# Mutational analysis of a nanobody against a bacterial DUF615 domain-containing protein

An aspartate near the end of a helix was the most distinctive residue of the site addressed on this bacterial DUF615 domain-containing protein, because the starting nanobody's CDR2 loop gathered around it. All structures and binding changes described here were computed, and none was observed experimentally.

Target sequence: MRDDHGPDDESRQPEELKKSKTMRKKEMLELQKLGERLIDLPASYLKKSGIPGELLEAVLAAKKISTFGARKRQRQYIGAIMREVDPDLIRRTLDEFGQTAMK

Starting nanobody: EVQLVESGGGLVQPGGSLRLSCAASDYTLGSTIFGWYRQAPGKGREFVAAIAKLGSTAYADSVKGRFTISRDNSKNTVYLQMNSLRAEDTAVYYCAAKDIEDLSKKYWGQGTQVTVSS

Predicted structure:
């Protein structure tokens, strides 16, 4: 006779999937906006912050771009990378710059 | 030498609002991070908020959702909008500035008193 814990919980998954899909959209929009804010932070702070190396290099490159079109494309690239990072890491990086960079 | 002058402090009831201003001297601070700190009686100076050149902000947890830092680069002025004030917000508020390209230089204002009293 079966006695399991798995499939019977699947009735919750449609609602959890709907929330996760909606939260993923919101997280993606927030991360894209946060990624652009990383460009504003001091390079020395970013290098010590622990953000992923691909993101760090993309952000540092964005600081060097002076033309509008190239900078827009670089910001879009940063946005794509941000969809693969932990949002709490990025929020912490942004929150801590005031205490760290102001020291 | 850069000078920072705070204004806008005063006495306010709990739940009230104040807006602090910090004007930088004639010196141009275009590549500058601004911050607000506060010091309550008997306590150390604590971070409140910071704003970077292009508008990125950071806040202490105790003020998130109630305080908003902003800057007007054309006036070399930084603001702190303080809403939903509480007795715990009573402190001398200090403006600070640091050049993002020369992080060894940090400037402080003289402070402005904020008192929240029921």
């Amino acid at each position: 006779m079966r006695d399991d814990h798995g499939p019977d919980d699947e009735s919750r998954q449609p609602e959890e999937l709907k929330k996760s899909k909606t939260m993923r959209k919101k997280e993606m929009l927030e991360l894209q906006k946060l990624g652009e804010r990383l460009i504003d932070l001091p390079a020395s702070y970013l290098k010590k912050s622990g953000i992923p190396g691909e993101l760090l290099e993309a952000v540092l490159a964005a600081k060097k771009i002076s033309t509008f079109g190239a900078r827009k494309r670089q910001r879009q690239y940063i946005g794509a990378i941000m969809r693969e990072v932990d949002p709490d890491l990025i929020r912490r990086t942004l929150d801590e710059f005031g205490q760290t960079a102001m020291k | 030498e850069v000078q920072l002058v705070e204004s806008g402090g005063g006495l306010v009831q709990p739940g009230g609002s104040l807006r602090l201003s910090c004007a930088a001297s004639d010196y141009t601070l275009g590549s500058t991070i601004f911050g607000w700190y506060r010091q309550a009686p008997g306590k150390g100076r604590e971070f409140v908020a910071a704003i970077a050149k292009l508008g990125s902000t950071a806040y202490a947890d105790s003020v998130k959702g109630r305080f908003t830092i902003s800057r007007d680069n054309s006036k070399n002025t930084v603001y702190l909008q303080m809403n939903s004030l509480r007795a715990e917000d009573t402190a001398v508020y200090y403006c600070a500035a640091k050049d993002i390209e020369d992080l060894s230089k940090k400037y402080w204002g003289q402070g402005t008193q904020v008192t929240v009293s029921s």

Residues are numbered sequentially along each chain, not by an antibody scheme. That aspartate was target Asp40, and the starting binder also covered a hydrophobic patch at target Pro42, Phe97 and Met102. All mutations were in the binder, and each mutant was built from and compared with the best design so far, called the reference.

## 1. K53S+L54Y

In CDR2, Lys53 and Leu54 hydrogen-bonded through the backbone to target Asp40, against which Leu54 also rested. Binding was evaluated for K53S+L54Y, which was predicted neither to help nor to hurt, so the starting design remained the reference. The backbone bonds survived and Tyr54 reached target Glu36 and Ile39, but the pose shifted, and contacts lost elsewhere may have offset the gains.

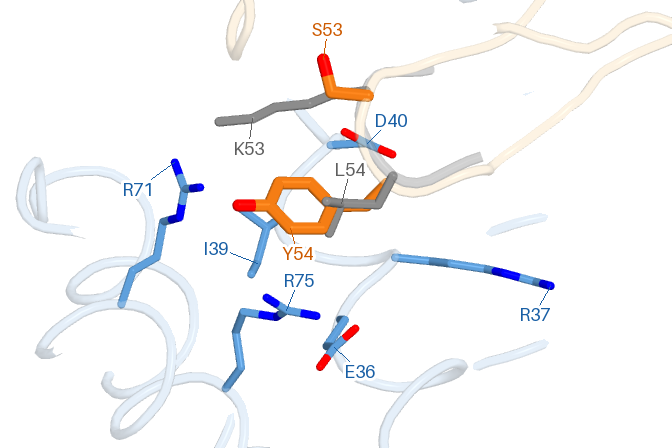
K53S+L54Y near target Glu36, Ile39 and Asp40, with the old binder laid onto the new pose, old side chains gray, new ones orange and target residues blue. These views use one predicted model apiece and draw its polar contacts as dashes; a bond that most other predictions lack is treated as absent in the text.

## 2. S56W+K98R+I100V

Ser56 in CDR2 hydrogen-bonded to target Arg37 and Asp40. In CDR3, Lys98 engaged target Ala101, Met102 and Lys103, while Ile100 touched target Pro42. With S56W+K98R+I100V, recognition was predicted to improve greatly, and this mutant became the reference.

In a shifted pose, Trp56 lay against target Asp40, Leu41, Leu94, Phe97, Gly98 and Met102 and hydrogen-bonded to the Leu94 backbone. Arg98 and Val100 made no new contacts. Burial of the large indole was the likeliest explanation, although it was not tested alone.

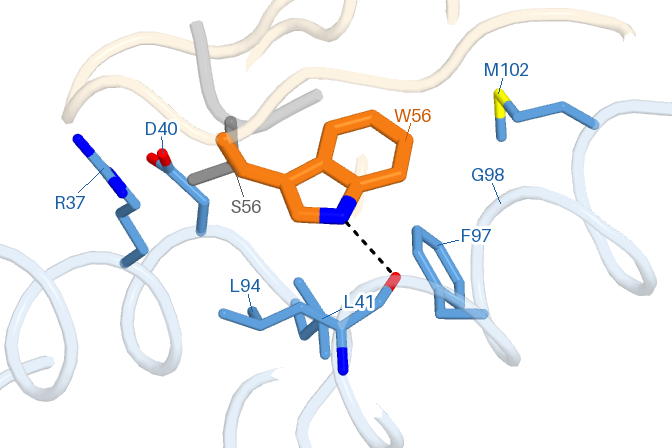
S56W among target Asp40, Leu41, Leu94, Phe97 and Met102.

## 3. G55Q+W56L

Gly55 made backbone hydrogen bonds to target Arg37 and Asp40, beside the pocket occupied by Trp56. Once G55Q+W56L was introduced, the nanobody became a much weaker binder in the model. Leu56 touched only target Phe97 and Met102, and both positions lost their bonds to Asp40, suggesting an underfilled pocket and a displaced loop.

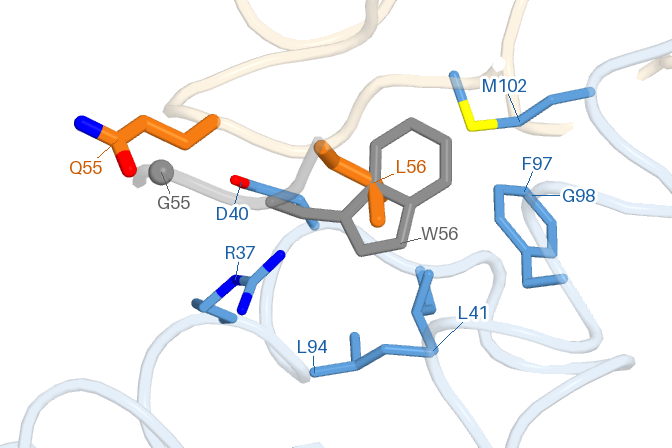
G55Q+W56L near target Arg37, Asp40, Phe97 and Met102.

## 4. R98P+E101R

In CDR3, Arg98 contacted target Ala101 and Met102, while Glu101 bonded to the backbone of target Ala43 and formed a salt bridge with target Lys63. Relative to the reference, R98P+E101R sharply reduced predicted binding. No reliable complex emerged. Proline could have distorted the loop, and arginine would have faced a like charge at Lys63.

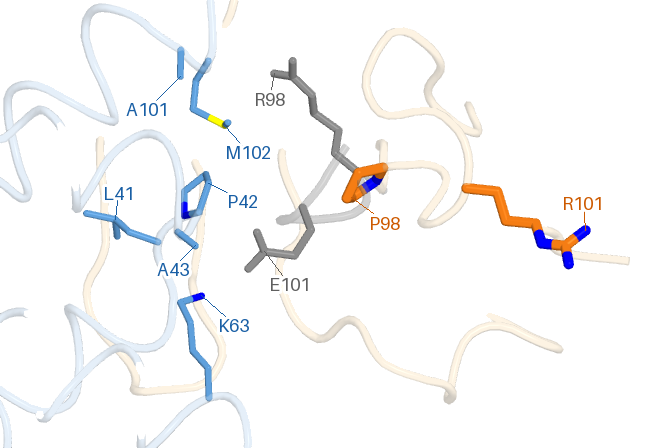
R98P+E101R laid onto the earlier pose, near target Ala43, Lys63, Ala101 and Met102.

## 5. A50V+G55P

Ala50, at the base of CDR2, touched target Met102, and Gly55 bonded to target Arg37 and Asp40. A50V+G55P was judged a clear loser, with far poorer predicted binding. The model could not place it dependably. Proline lacks a backbone NH and may have disrupted the turn, while valine may have crowded Met102.

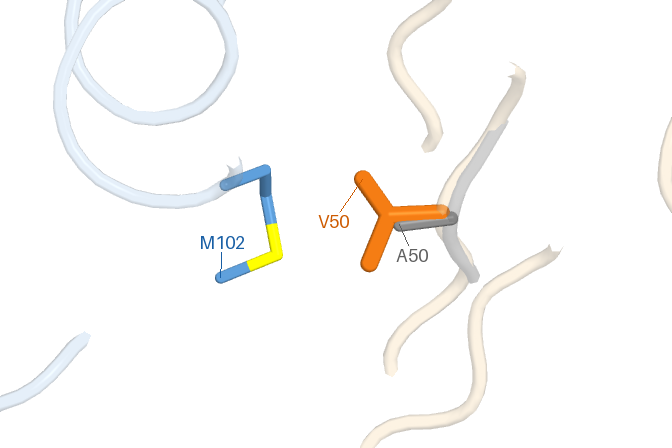
A50V laid onto the earlier pose, beside target Met102.

## 6. G55N+W56I+R98N

Gly55 and Trp56 held target Asp40, Trp56 filled the adjoining pocket, and Arg98 lay against target Met102. Binding was evaluated for G55N+W56I+R98N, which was predicted to hurt it severely. The binding mode became uncertain, perhaps because both loops were weakened at once.

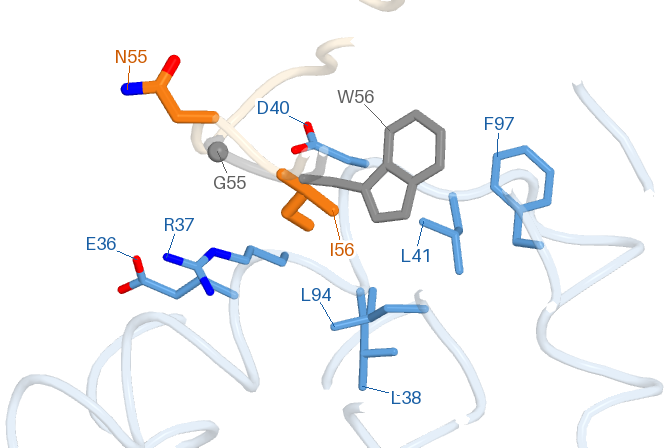
G55N+W56I laid onto the earlier pose, near target Arg37, Asp40, Leu94 and Phe97.

## 7. I33P+G55R+V100P

Ile33 in CDR1 touched target Phe97 and Met102, Gly55 bonded to target Arg37 and Asp40, and Val100 met target Pro42. With I33P+G55R+V100P, recognition was expected to deteriorate drastically. No trustworthy pose was found. The prolines could have reshaped their loops, and Arg55 would have brought positive charge near target Arg37.

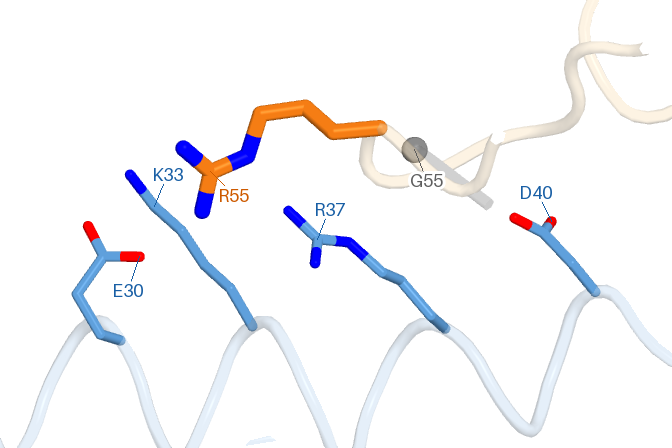
G55R laid onto the earlier pose, near target Lys33, Arg37 and Asp40.

## 8. A52G+A58G

In CDR2, Ala52 rested against target Asp40, and Ala58 grazed target Gly98. Once A52G+A58G was introduced, the nanobody became a tighter binder by prediction and replaced the reference. Gly52 only brushed Asp40, Gly58 made no lasting contact, and some neighbouring interactions disappeared, including the bond from Gly55 to target Arg37. The contacts did not explain the gain, though added flexibility may have helped the loop settle.

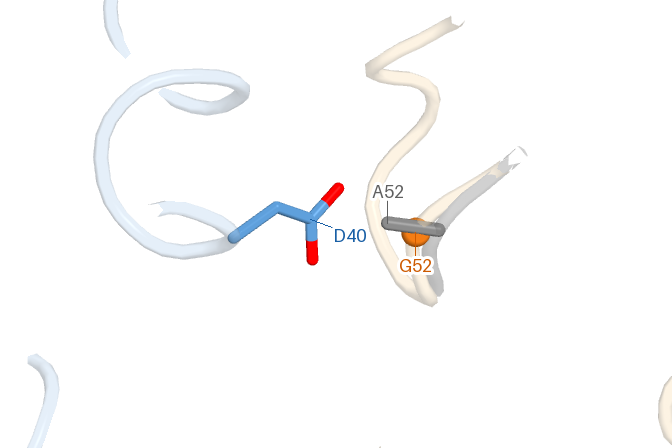
A52G beside target Asp40.

## 9. I33D+L54I

Ile33 covered target Phe97 and Met102, while Leu54 touched target Ile39 and bonded through the backbone to Asp40. Compared with the new reference, I33D+L54I greatly reduced computed binding. No credible arrangement remained. Burying a carboxylate against hydrophobic side chains was probably costly, although the branched Ile54 may also have strained the turn.

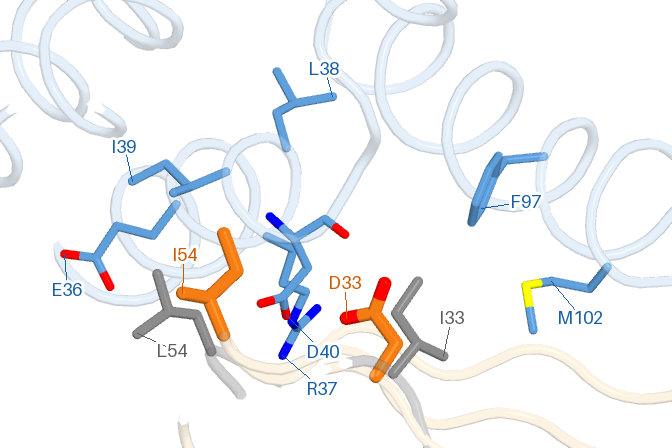
I33D+L54I laid onto the earlier pose, near target Ile39, Asp40, Phe97 and Met102.

## 10. W56N+R98W

Trp56 spanned the pocket between target Asp40 and Phe97, and Arg98 now both touched target Met102 and bonded to its backbone. W56N+R98W counted as a heavy loser for predicted binding. Its placement was unresolved. A small polar asparagine presumably could not replace the indole, and tryptophan in CDR3 offered no evident compensation.

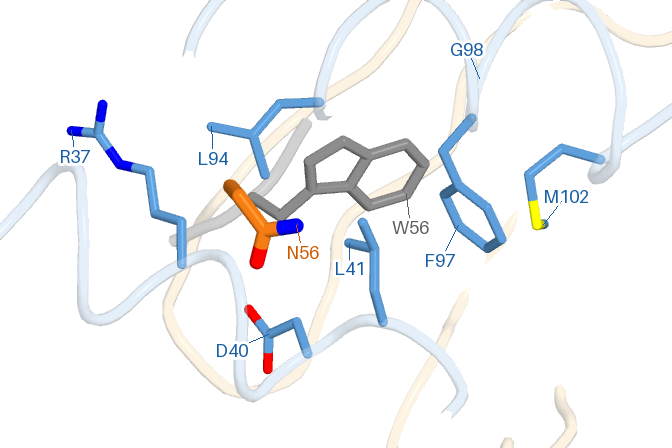
W56N laid onto the earlier pose, among target Asp40, Leu41, Leu94 and Phe97.

## 11. G55N+W56Y

Gly55 and Trp56 both bonded to target Asp40, and Trp56 also to the backbone of target Leu94. Binding was evaluated for G55N+W56Y, which was predicted to hurt it badly. The model settled on no convincing complex. Aromatic character alone may have been insufficient, but the simultaneous loss of glycine prevented a verdict on tyrosine.

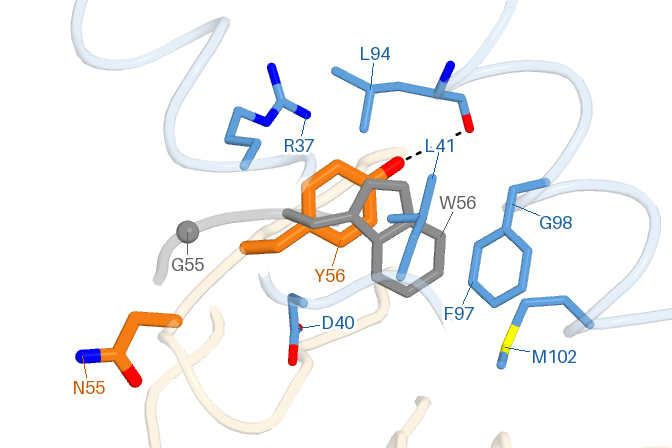
G55N+W56Y near target Asp40, Leu94, Phe97 and Met102.

## 12. A50R+Y59I

Ala50 lightly contacted target Met102, and Tyr59, also in CDR2, made a backbone hydrogen bond to target Gln99. With A50R+Y59I, recognition was predicted to deteriorate markedly. The mutant could not be positioned reliably. Isoleucine could in principle have kept a backbone bond, so crowding by arginine seemed the more likely cause.

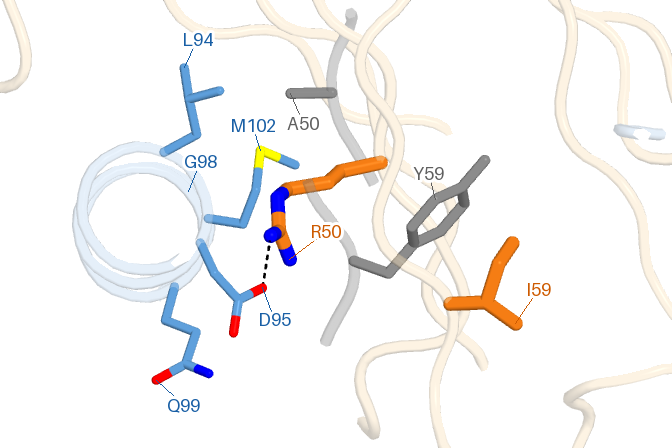
A50R+Y59I near target Gly98, Gln99 and Met102.

## 13. L54G+W56V+S104D

Leu54 touched target Ile39 and Trp56 filled its pocket, whereas Ser104 in CDR3 had no persistent partner. Once L54G+W56V+S104D was introduced, the nanobody was modelled as a far weaker binder. No well-defined complex resulted, probably because CDR2 had lost much of its hydrophobic surface. The role of Asp104 was unclear.

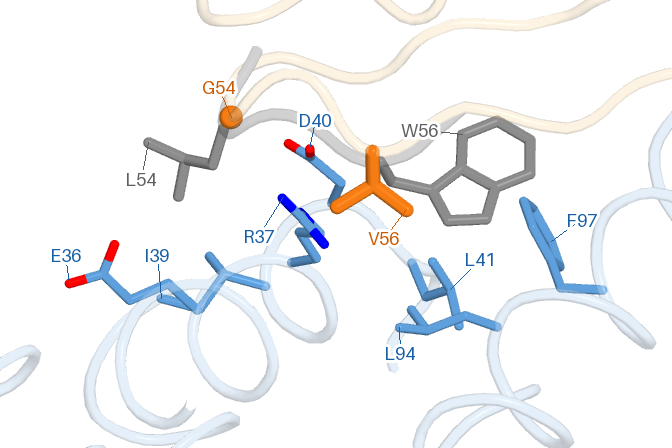
L54G+W56V laid onto the earlier pose, near target Ile39, Asp40, Leu94 and Phe97.

## 14. G55T+V100A

Gly55 bonded to target Asp40, and Val100 lay against target Leu41 and Pro42. Relative to the reference, G55T+V100A reduced predicted binding. Thr55 preserved the backbone bond, while Ala100 only skimmed target Asp40 and Pro42. Either thinner packing or strain from a branched residue in the turn could have been responsible.

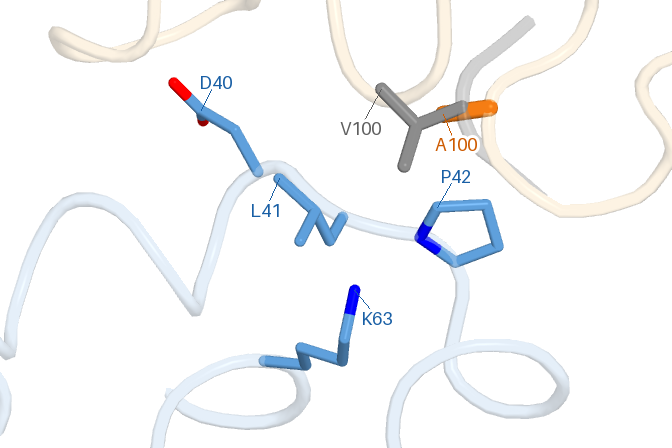
V100A near target Asp40, Leu41 and Pro42.

## 15. A50P+E101R

Ala50 sat at the edge of target Met102, while Glu101 engaged target Pro42, Ala43 and Lys63. A50P+E101R was rated a decided loser, with much weaker predicted binding. Its pose was indeterminate. Charge reversal opposite Lys63 was again a plausible cause, but it again came with a proline that could itself have disturbed the backbone.

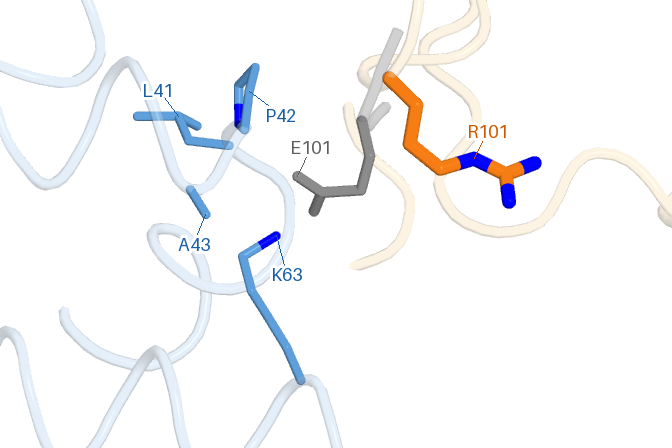
E101R near target Pro42, Ala43 and Lys63.

## 16. G52V+L54R+V100I

Gly52 grazed target Asp40, Leu54 contacted target Ile39 and Asp40, and Val100 covered target Leu41 and Pro42. Binding was evaluated for G52V+L54R+V100I, which was predicted to hurt it greatly. The pose shifted, Val52 and Ile100 reached target Phe97, and Arg54 found no stable partner. Both Lys53 and position 54 lost their bonds to Asp40, suggesting that the new hydrophobic contacts could not replace this anchor.

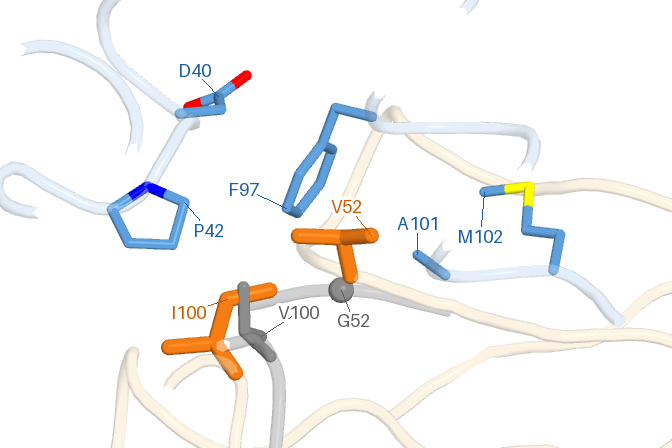
G52V+V100I near target Asp40, Pro42 and Phe97, with the old binder laid onto the new pose.

## 17. K53S+L54Y

The mutations of the first mutant were now applied to a different reference. Here Lys53 bonded to target Asp40 but lay near the like charge of target Arg71, and Leu54 contacted target Ile39 and Asp40. With K53S+L54Y, recognition was predicted to improve, and this mutant became the reference.

Both backbone bonds persisted, and Tyr54 lay against target Ile39, Asp40 and Arg75, although Val100 lost its contacts with target Leu41 and Pro42. Relief of repulsion and broader aromatic packing were both plausible contributions. The earlier neutral result suggested that the benefit depended on the pose set by the intervening mutations.

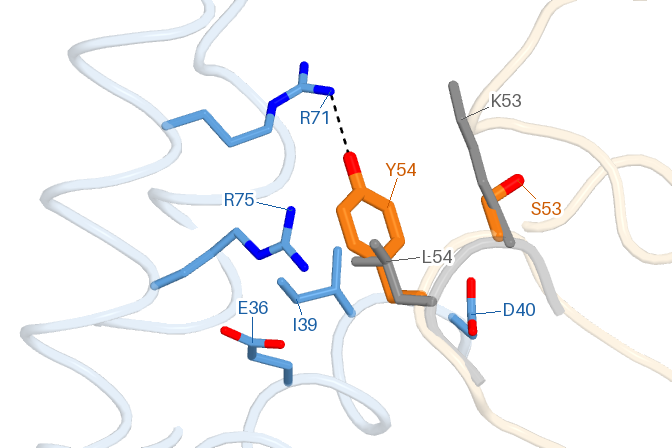
K53S+L54Y near target Ile39, Asp40, Arg71 and Arg75.

## 18. S53N+W56I

Ser53 made a backbone bond to target Asp40, and Trp56 retained its extensive pocket contacts. Once S53N+W56I was introduced, the nanobody was expected to be a weaker binder. Both positions still bonded to Asp40. Ile56 touched target Leu94, Phe97 and Met102 but lost Arg37, Leu41, Gly98 and the hydrogen bond to Leu94. An aliphatic side chain apparently filled the pocket only in part.

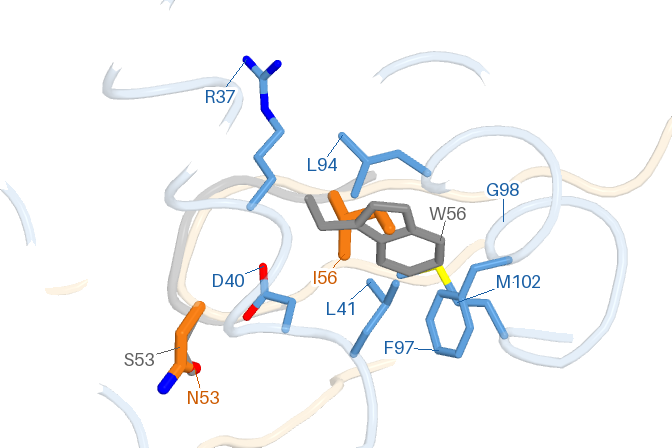
S53N+W56I near target Asp40, Leu41, Leu94 and Phe97.

## 19. I33T+Y54Q+L103K

Ile33 covered target Phe97 and Met102, Tyr54 reached target Ile39 and Arg75, and Leu103 in CDR3 contacted target Pro42, Phe97, Ala101 and Met102. Relative to the reference, I33T+Y54Q+L103K strongly reduced predicted binding. Gln54 stayed engaged and hydrogen-bonded to Arg75, but Thr33 made only glancing contacts and binder Lys103 none that lasted. Loss of hydrophobic cover was the probable cause.

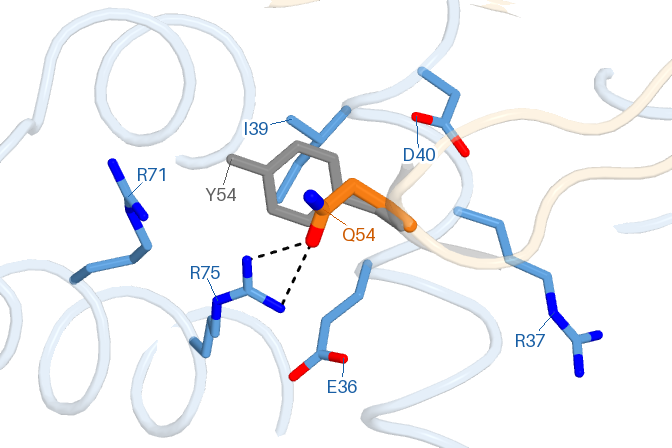
Y54Q near target Ile39, Asp40 and Arg75.

## The final design and the target's preferences

Mutant 17 was the best design overall, carrying A52G+K53S+L54Y+S56W+A58G+K98R+I100V. Its interface was modelled with confidence, and its predicted binding was far better than that of the start.

Final nanobody: EVQLVESGGGLVQPGGSLRLSCAASDYTLGSTIFGWYRQAPGKGREFVAAIGSYGWTGYADSVKGRFTISRDNSKNTVYLQMNSLRAEDTAVYYCAARDVEDLSKKYWGQGTQVTVSS

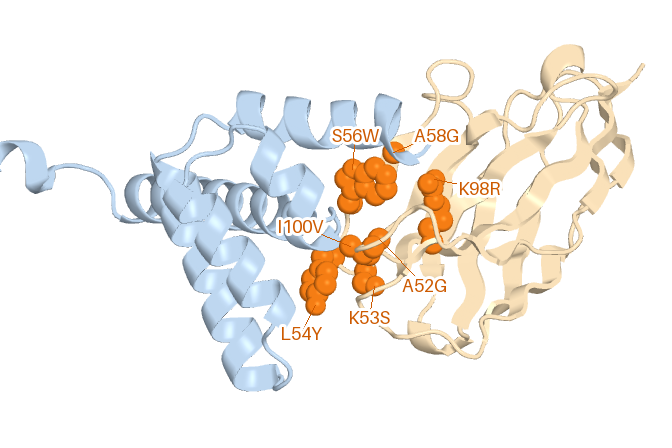
The whole final complex, with the target pale blue, the binder pale orange and side chains that differ from the start as orange spheres.

Because mutations were always combined, preferences at single positions remained inferences. The predictions favored a CDR2 turn whose backbone at positions 53 to 56 held target Asp40, with tryptophan at 56 filling the pocket lined by target Leu41, Leu94, Phe97 and Met102. Around it, they favored small residues at 50, 52 and 58, glycine at 55, and, in the final pose, uncharged serine at 53 with tyrosine at 54 against target Ile39 and Arg75.

The favored designs also kept hydrophobic Ile33 and Leu103 over target Phe97 and Met102, with Arg98 and framework Tyr37 and Phe47 engaging Met102. At the rim, binder Glu101 paired with target Lys63, and binder Lys64 with target Asp95. The predictions argued against smaller side chains at 56, polar or charged residues over the hydrophobic patch, positive charge facing target Lys63 or Arg71, added bulk at 50, 52 or 55, and prolines in the binding loops.